# Redesigning an antibody Fv against an RNA-binding protein from Candidatus Desantisbacteria

The target is an RNA-binding protein from Candidatus Desantisbacteria, and the sequence used may be only one domain of it. The binder is an antibody Fv, a heavy and a light variable domain. Residues are numbered sequentially along each chain.

Target: MARREPEKIGDILKRVVRNLGIDARMREQTLFSIWNEVVGNKIAGHARPSHIRRGRLTVLVENSGYIQEYSFLKKELQRKLNAILDKAIIKEIVFRVG

Starting design, heavy chain then light chain: VH: QVQLVESGGGVVQPGRSLRLSCAASGFTVSSNFMHWVRQAPGKGLEWVAIIILDSDDKYYADSVKGRFTISRDNSKNTLHLQMNSLRAEDTAIYYCARLIYVVVGGDISFAFDVWGQGTTVTVSS VL: QSVLTQPPSVSEAPRQRVTISCSGSSSNIGAEAVNWYQQFPGKAPKLLIYYNNQRPSGVSDRFSGSKSGTSASLAISGLQSEDEAYYYCAALDDSLSEFVFGGGTKLTVL

Modelled complex:
């Protein structure tokens, strides 16, 4: 009866995630896994997310022409992405060729 | 893109050892929950082991505790599984897998989003 | 011996709808999110559904998931021959302290 039960893996994993204190990192993994569904196949064919740093989402596009085309959609994309992330984490979207 | 490639499988006799490797590209192994999952011939999937992101903490299914060791080499961006005292029931395809975490309305949940092609281990006399 | 119970096989005609059940317990499906994996013969599993009913990018909206109590269900509408595969439910089991999978369901499109 004096023996302690080992901590369960579910509790360990959830504690690790909470202790990271990095909402952006968790949201990066979520965002990257569902990118096509959120932005649509047309945009996903020419653009992919790279990372989120301090509220800035960097999206890599095939060429500089897409920077201009997709800049028109920044607000709507930001709204859709933040809705999936369940917080207003993305404050800015930046497109770069890559 | 994101990719995992396993190697090191083979045919070995019971009681022997094998070391599996998994090369990751497109992401950093040390920053992710990494796992081994296996599938015996004609059977379903069985979770084997996890190594915790940003630490050396490791956890195992009861079926392999004391015999298998998961590890990673951060400089090479690889995951490993050292399998000792192999038994016939360890015969399986071994998959390297990344576990993502998702936060939805305060819930934290987990899913295996990236899998390697697998490497086959056969333990036979 | 699978912790999560699935029918071994299901079959249905093309363009119809099929459901695949997954029965668990309070220590897994009742407490943790359910994921679904698709596996074609000779291939690695692929994440199909996560967090009970969410689809990763690249997964058709013909696939949907649901969860109620200690059971989960995968539905596939508009069945196509390329949907023939094994389908596995999965969850974390809080009592066993392991990730657990169903035994798998072979889907045949008639």

The structures and the binding effects described here were all computed by a model that predicts complexes and judges their interfaces; nothing was measured. Whether any of these designs really binds is unknown.

In the predicted starting complex, the heavy chain covered a greasy helical face of the target. Heavy F33 and F110 lay against L13 and V17, with F33 also reaching V16 and F110 reaching K14. Heavy W47, I50 and Y59 gathered around the target's I9, I50 also meeting L13 and Y59 meeting I12. Heavy I52 and L53 covered V16, and L53 extended to L20. From CDR-H3, Y101 lay on V17 and L20, while I108 sat over K14, V17 and R18. The light chain held the edge: E32 formed a salt bridge with K14, L92 met G10, F99 met L13, and S97 sat on K8 and hydrogen-bonded to the backbone of I9. Each candidate below was built on the best design so far, called the baseline.

1. The first candidate combined three mutations: heavy F33->Y in CDR-H1, heavy Y59->N in CDR-H2 and light Y50->H in the framework. F33 had packed against the target's L13, V16 and V17, and Y59 against I9 and I12, while light Y50 had no steady contact. In the F33->Y, Y59->N, Y50->H variant, recognition of the target was predicted to be poorer than in the baseline, which stayed in place. The model gave no reliable placement for the new side chains. A likely reason is that the mutations put more polar groups against a greasy surface, though their effects cannot be separated.

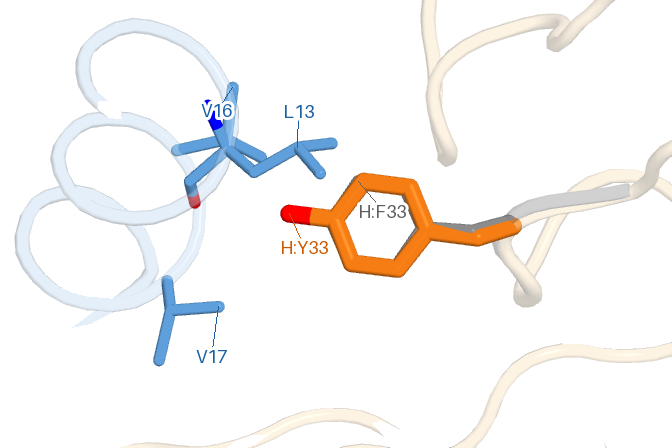
Heavy F33->Y, with the old side chain gray, the new one orange and the target's L13, V16 and V17 blue, the variant laid onto the earlier design's pose. Here and below, any dashes link polar atoms that lie close in one sampled model; a bond that most other predictions lack is treated as absent in the text.

2. The next candidate carried heavy F110->I in CDR-H3 and light S97->D in CDR-L3. F110 had covered the target's L13, K14 and V17; S97 had rested on K8 and hydrogen-bonded to the backbone of I9. Against the target, F110->I with S97->D made for a worse binder by prediction, and the baseline was kept. The new contacts could not be read with confidence. Isoleucine is smaller than phenylalanine and lacks its ring, so it may have covered less of the patch around L13, but the pairing leaves the share of each mutation open.

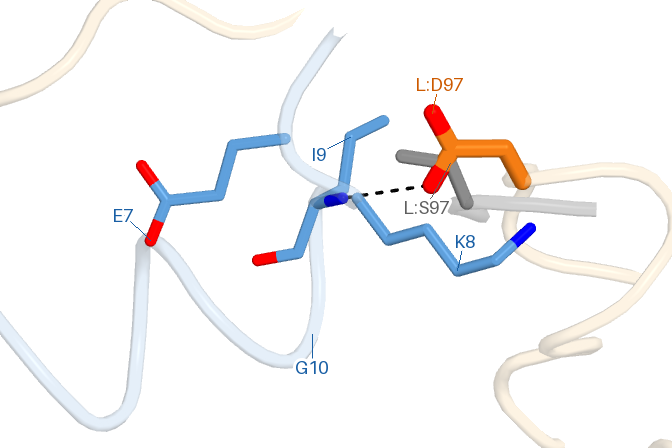
Light S97->D, shown with the target's E7, K8, I9 and G10.

3. This candidate joined heavy I52->F in CDR-H2 to heavy Y101->F in CDR-H3. I52 had touched the target's V16, and Y101 had lain on V17 and L20. It was through I52->F and Y101->F that the binder was modified, and its predicted affinity for the target fell; the baseline did not change. F101 kept both of the tyrosine's contacts, and F52 gained I12 and L13 while holding V16. The pose shifted, however, and heavy I50 lost L13 while L53 lost V16. The larger ring at position 52 may have displaced its neighbors.

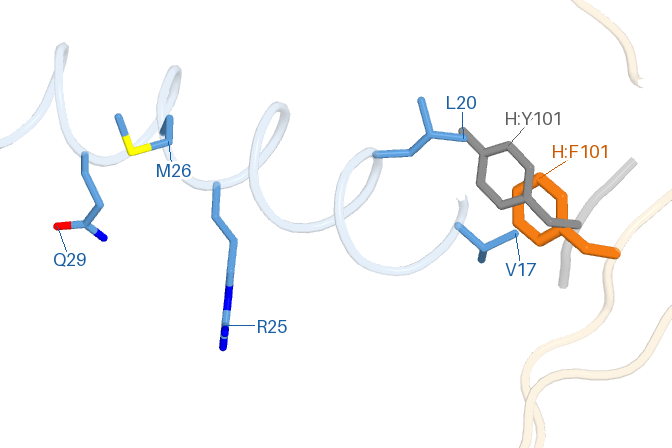
Heavy Y101->F, shown with the target's V17, L20, R25, M26 and Q29.

4. Here heavy F110->V was paired with light L92->R in CDR-L3. F110 had covered the target's L13, K14 and V17, and light L92 had packed on G10. Binding verdict for F110->V and L92->R in the binder: predicted to be much worsened, so the baseline stood. Neither new side chain was placed reliably. Both mutations removed greasy surface, one by shrinking the side chain and the other by introducing a charge, which probably suited this part of the target poorly.

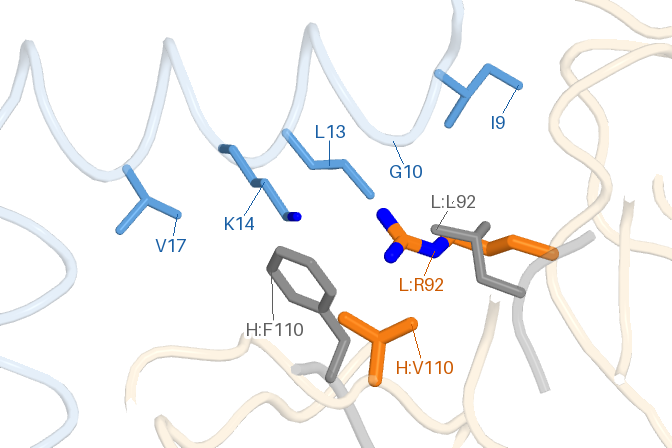
Light L92->R and heavy F110->V, shown with the target's I9, G10, L13, K14 and V17.

5. This candidate had heavy N32->F in CDR-H1 and heavy L53->M in CDR-H2. N32 had made no steady contact; L53 had packed on the target's V16 and L20. In the N32->F, L53->M variant, recognition of the target was predicted to be about equal to that of the baseline, which was retained. M53 met the same two residues, and F32 still found no steady partner. The pose moved, and heavy I52 lost V16. Methionine is greasy and close to leucine in size, which fits the small net effect.

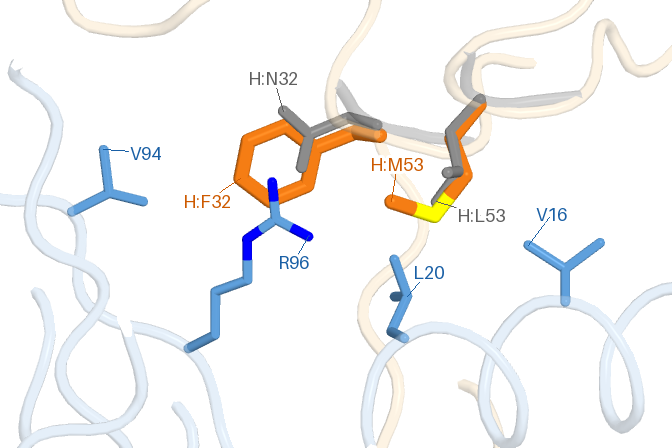
Heavy L53->M and N32->F, shown with the target's V16, L20, V94 and R96, the old binder laid onto the new pose.

6. Two light-chain mutations followed, E32->R in CDR-L1 and S57->A in CDR-L2. E32 had formed a salt bridge with the target's K14, and S57 had made no steady contact. Against the target, E32->R with S57->A made for a practically unchanged binder by prediction, and neither mutation was carried forward. R32 packed on G10 and formed a salt bridge with D11, although it lay near the like-charged K14; A57 remained without a contact. In the shifted pose, heavy D107 gained a salt bridge with K14 and light D94 packed on K8, while heavy I50 lost I9 and light S97 lost its packing on K8. One salt bridge probably made up for another.

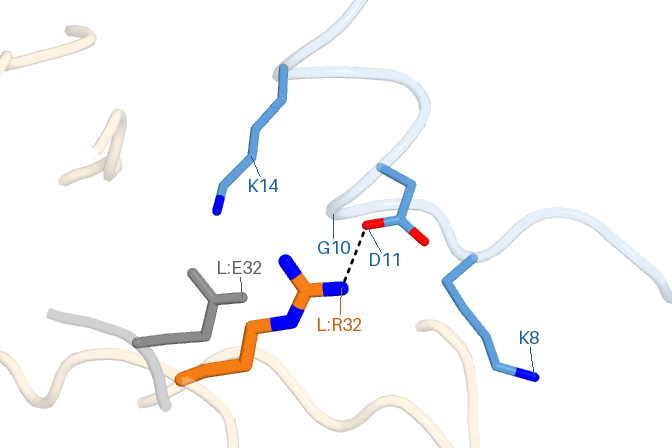
Light E32->R, shown with the target's K8, G10, D11 and K14.

7. This candidate combined heavy N32->G, L53->F and Y101->N. N32 had no steady contact, L53 had packed on the target's V16 and L20, and Y101 on V17 and L20. It was through N32->G, L53->F and Y101->N that the binder was modified, and its predicted affinity fell; the baseline stayed as it was. None of the new side chains had a placement worth interpreting. Asparagine at 101 offers a small polar group where an aromatic ring had met greasy residues, a plausible but unisolated cause.

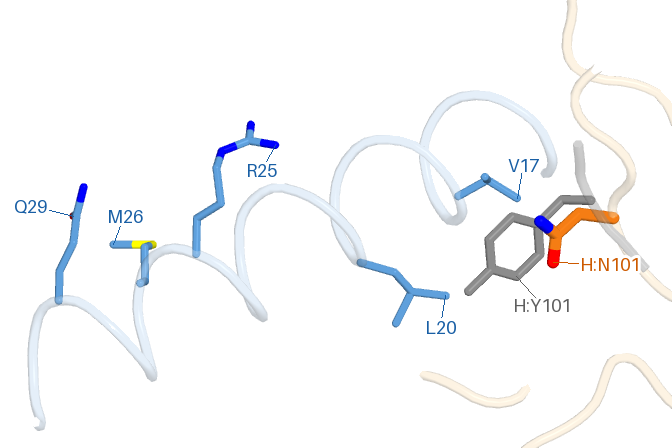
Heavy Y101->N, shown with the target's V17, L20, R25, M26 and Q29.

8. Both mutations here fell in CDR-H3: heavy L99->Y and heavy I108->K. L99 had only grazed the target's L13, whereas I108 had packed across K14, V17 and R18. Binding verdict for L99->Y and I108->K in the binder: worsened, according to the prediction, and the baseline was kept. The new contacts were too uncertain to describe. Lysine at 108 would bring a positive charge toward the positive K14 and R18, which likely counted against it.

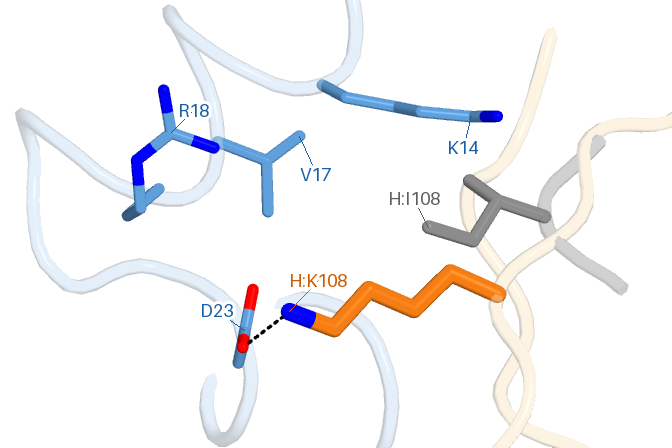
Heavy I108->K, shown with the target's K14, V17, R18 and D23.

9. This candidate carried heavy Y101->I with two CDR-L2 mutations, light N53->R and light Q54->L. Y101 had packed on the target's V17 and L20, while light N53 and Q54 had made no steady contact. In the Y101->I, N53->R, Q54->L variant, recognition of the target was predicted to be improved over the baseline, and all three mutations were carried forward. I101 packed on V17, I22 and M26, L54 settled on I84, and R53 lightly touched A83, I84 and D86. The pose shifted, bringing heavy V103 onto D23 and R27, with a hydrogen bond from its backbone to T30. Added greasy contact may have helped, but no single mutation can be credited.

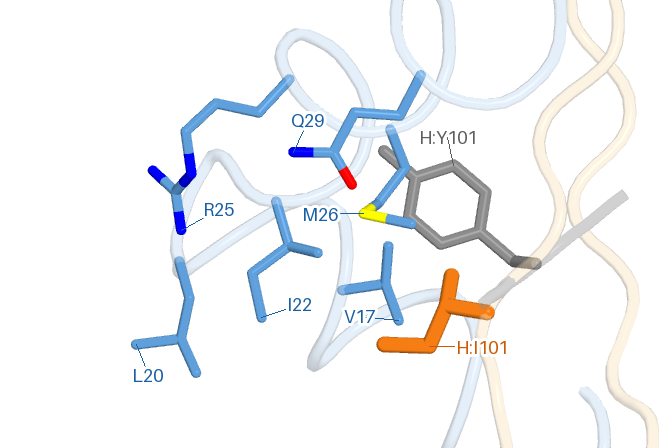
Heavy Y101->I, shown with the target's V17, L20, I22, R25, M26 and Q29.

10. On this new baseline, a candidate combined heavy I52->T and L53->G with light R53->E. I52 had packed on the target's V16 and heavy L53 now on I22, while light R53 lightly touched A83, I84 and D86. Against the target, I52->T, L53->G and R53->E made for a far worse binder by prediction, and the baseline was unchanged. The new side chains could not be placed confidently. Glutamate at light 53 would put a negative charge near the negative D86, one likely contributor among three mutations.

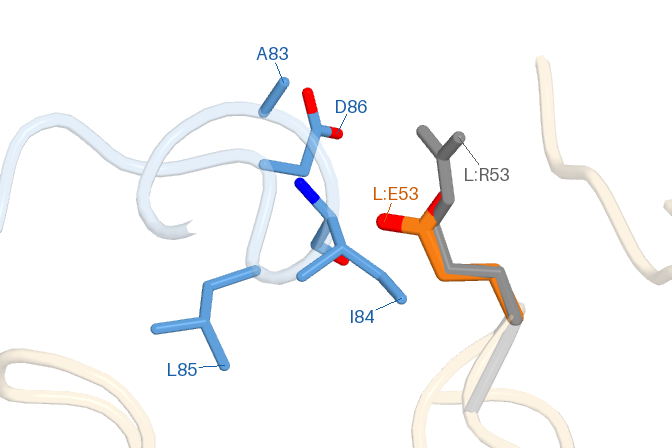
Light R53->E, shown with the target's A83, I84, L85 and D86, the variant laid onto the earlier design's pose.

11. Next came heavy I108->V with light R55->E in CDR-L2. I108 had packed on the target's K14, V17 and R18, and R55 had formed a salt bridge with E37. It was through I108->V and R55->E that the binder was modified, and its predicted affinity dropped steeply; the baseline remained. V108 kept only K14, and E55 had no steady contact. Heavy V104 also lost L85, heavy D107 lost a salt bridge with K87, and light L54 lost I84. Replacing arginine with glutamate set like charges near each other at E37, which probably hurt.

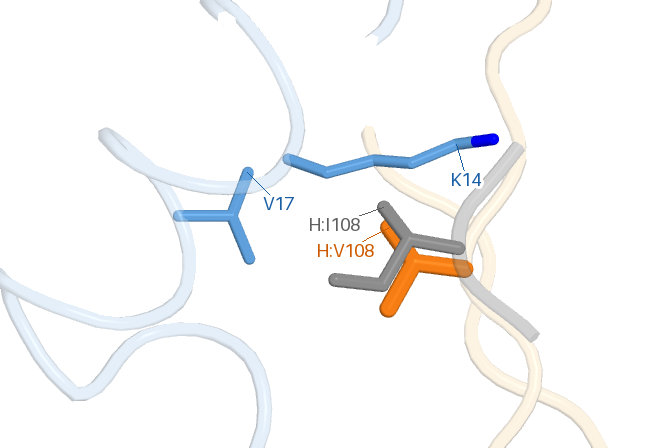
Heavy I108->V, shown with the target's K14 and V17, the old binder laid onto the new pose.

12. This candidate made two small heavy-chain changes, D54->N in CDR-H2 and V102->A in CDR-H3. D54 had grazed the target's L20, and V102 had grazed T30. Binding verdict for D54->N and V102->A in the binder: improved, as predicted, and both mutations entered the baseline. N54 and A102 kept the same light touches, while heavy I101 lost I22. These contacts do not explain the gain.

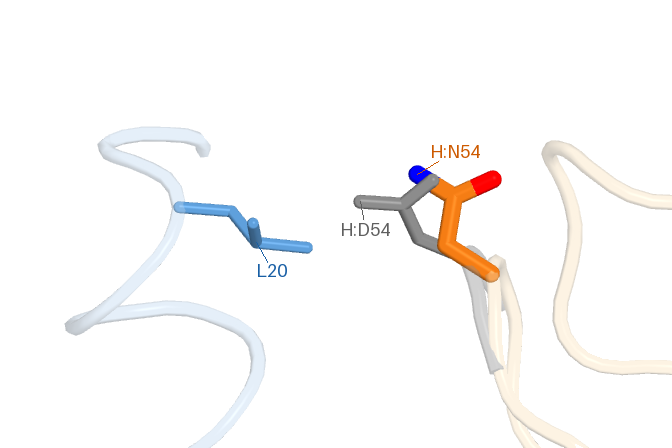
Heavy D54->N, shown with the target's L20.

13. The following candidate had heavy L53->I in CDR-H2 and heavy G106->D in CDR-H3. L53 had packed on the target's L20 and I22, and G106 had lightly touched R18. In the L53->I, G106->D variant, recognition of the target was predicted to be improved over the baseline, so both mutations were kept. I53 packed on L20 alone, while D106 came lightly against R18 and R27. A negative charge near two arginines is a reasonable explanation, though the two mutations were not tested apart.

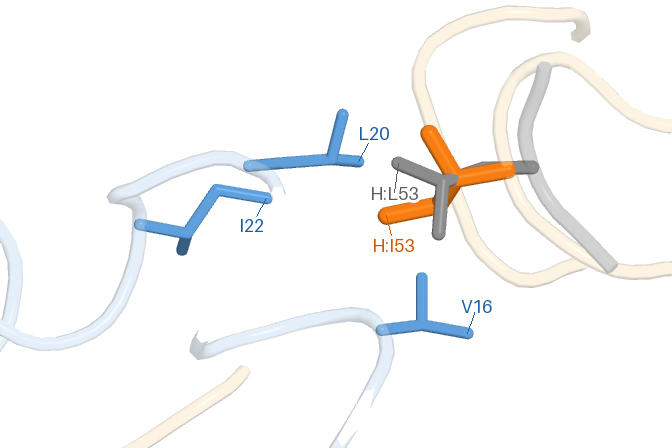
Heavy L53->I, shown with the target's V16, L20 and I22.

14. Two conservative CDR-H2 mutations came next, heavy I52->V and D57->E. I52 had packed on the target's V16; D57 had made no steady contact. Against the target, I52->V with D57->E made for a practically unchanged binder by prediction, and the baseline was left alone. V52 still packed on V16 and E57 brushed I12, but heavy I53 lost L20. Valine is greasy like isoleucine and only slightly smaller, consistent with the flat result.

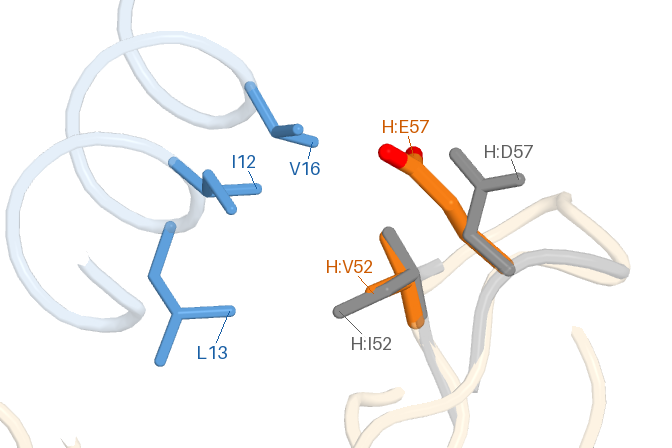
Heavy I52->V and D57->E, shown with the target's I12, L13 and V16.

15. The same heavy pair, I52->V and D57->E, was then joined by light P56->R in CDR-L2. In the baseline, I52 packed on the target's V16, while D57 and light P56 had no steady contact. It was through I52->V, D57->E and P56->R that the binder was modified, and its predicted affinity held about steady; none of the three was carried forward. V52 kept V16, E57 lightly touched I12 and V16, and R56 reached nothing steadily. With no partner for its charge, the arginine had little evident way to help.

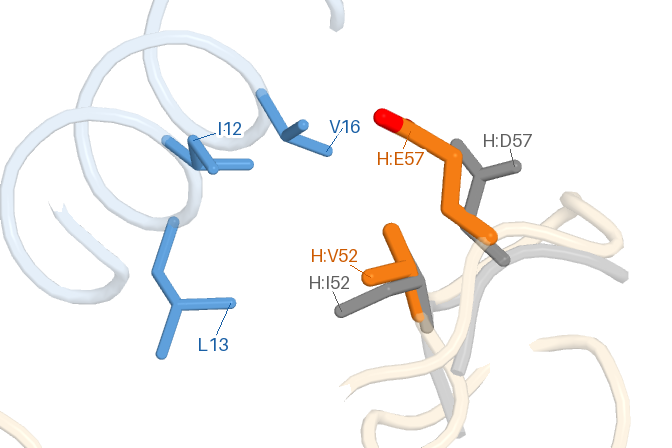
Heavy I52->V and D57->E in the candidate that also carried light P56->R, shown with the target's I12, L13 and V16.

16. This candidate combined heavy V103->E and G105->V in CDR-H3 with light R53->H. V103 had packed on the target's D23, M26 and R27, with a backbone hydrogen bond to T30, and the backbone of G105 had hydrogen-bonded to R27. Light R53 had packed on I84 and D86, formed a salt bridge with D86 and hydrogen-bonded to the backbone of A83. Binding verdict for V103->E, G105->V and R53->H in the binder: predicted to be far worse, and the baseline stood. E103 only grazed V17, and V105 and H53 had no steady contacts. The pose shifted; heavy I101 lost M26, and V104 lost L85 and K87. A charged side chain in place of greasy V103 may have been one cause.

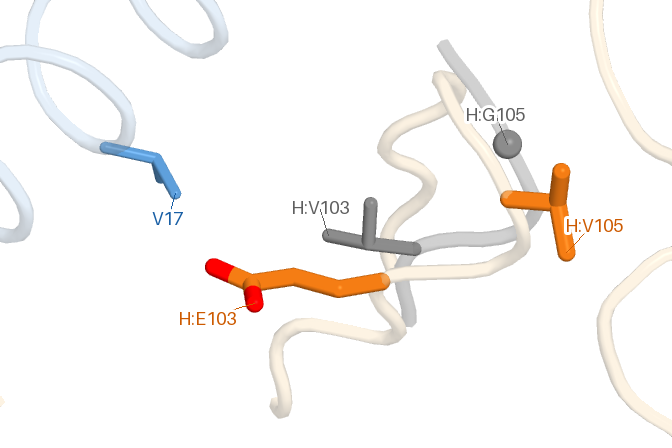
Heavy V103->E and G105->V, shown with the target's V17, the old binder laid onto the new pose.

17. Here heavy Y59->S in CDR-H2 was paired with light Y51->W in CDR-L2. Y59 had packed on the target's I9 and I12, and Y51 had lightly touched L85 and K87. In the Y59->S, Y51->W variant, recognition of the target was predicted to be far poorer than in the baseline, which was retained. S59 kept only I9, while W51 packed on T30 and L85. Heavy I50 gained I9, I52 gained I12 and V103 gained I22, but I53 lost L20 and V103 lost D23 and M26. Serine is small and polar, so it probably replaced the tyrosine ring poorly.

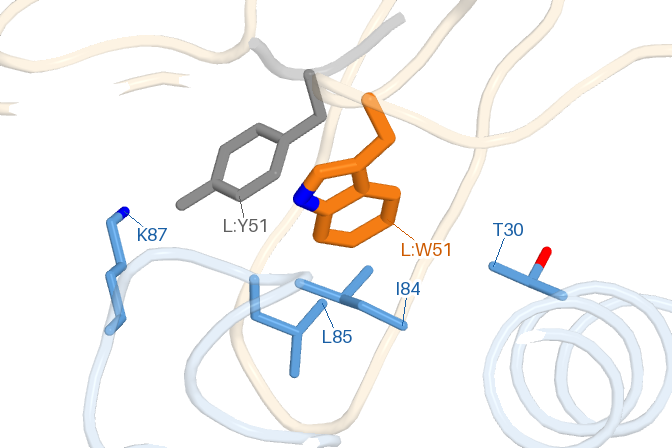
Light Y51->W, shown with the target's T30, I84, L85 and K87.

18. This candidate carried heavy V103->I with light L54->P and R55->S. V103 had packed on the target's D23, M26 and R27 and hydrogen-bonded through its backbone to T30; L54 had packed on I84, and R55 had formed a salt bridge with E37. Against the target, V103->I, L54->P and R55->S made for a far worse binder by prediction, leaving the baseline as it was. I103 kept its packing but lost the hydrogen bond, and P54 and S55 had no steady contacts. Heavy V104 gained D86 but lost L85, K87 and I89. Serine carries no charge to pair with E37, a likely part of the loss.

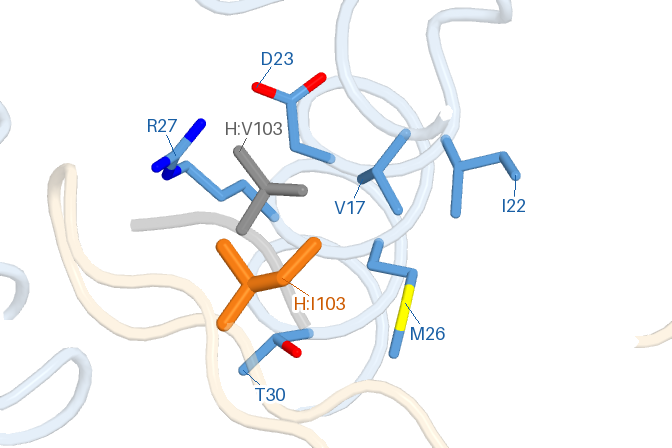
Heavy V103->I, shown with the target's V17, I22, D23, M26, R27 and T30.

The best design overall was therefore the thirteenth candidate, predicted to be far better than the start. It carried heavy L53->I, D54->N, Y101->I, V102->A and G106->D, and light N53->R and Q54->L. Its modelled interface was held with moderate confidence.

Final design, heavy chain then light chain: VH: QVQLVESGGGVVQPGRSLRLSCAASGFTVSSNFMHWVRQAPGKGLEWVAIIIINSDDKYYADSVKGRFTISRDNSKNTLHLQMNSLRAEDTAIYYCARLIIAVVGDDISFAFDVWGQGTTVTVSS VL: QSVLTQPPSVSEAPRQRVTISCSGSSSNIGAEAVNWYQQFPGKAPKLLIYYNRLRPSGVSDRFSGSKSGTSASLAISGLQSEDEAYYYCAALDDSLSEFVFGGGTKLTVL

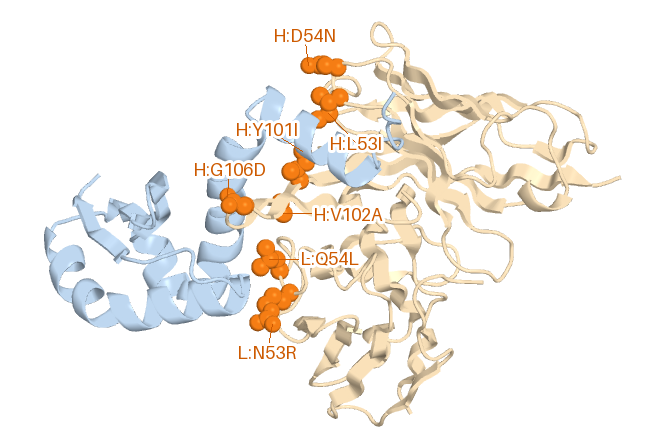
The whole final complex, with the target pale blue, the binder pale orange and the side chains that differ from the start shown as orange spheres.

What the predictions favor for this target is a greasy heavy-chain center with charges matched around it. Against the helical face from I9 to L20, they favor keeping phenylalanine at heavy 33 and 110 and tyrosine at heavy 59; every replacement tried there came in a losing combination. Heavy 52 appears to want a modest greasy side chain: valine was tolerated, while phenylalanine and threonine appeared only in losing sets. Heavy 53 accepted leucine, methionine or isoleucine, but phenylalanine and glycine came with losses.

In CDR-H3, isoleucine at 101 belonged to an improved set, while isoleucine at 108 and valine at 103 are best left alone on present evidence. Lysine at 108 and glutamate at 103 look especially doubtful. Aspartate at 106 suits the nearby R18 and R27, though its benefit was never isolated.

On the light chain, the predictions favor arginine at 53 and 55, facing the target's D86 and E37, and leucine at 54 on I84. Acidic replacements at either arginine are best avoided. Position 32 is more flexible, since glutamate could pair with K14 and arginine with D11. Because most mutations were tested together, these preferences are guides to the next experiment, not settled rules.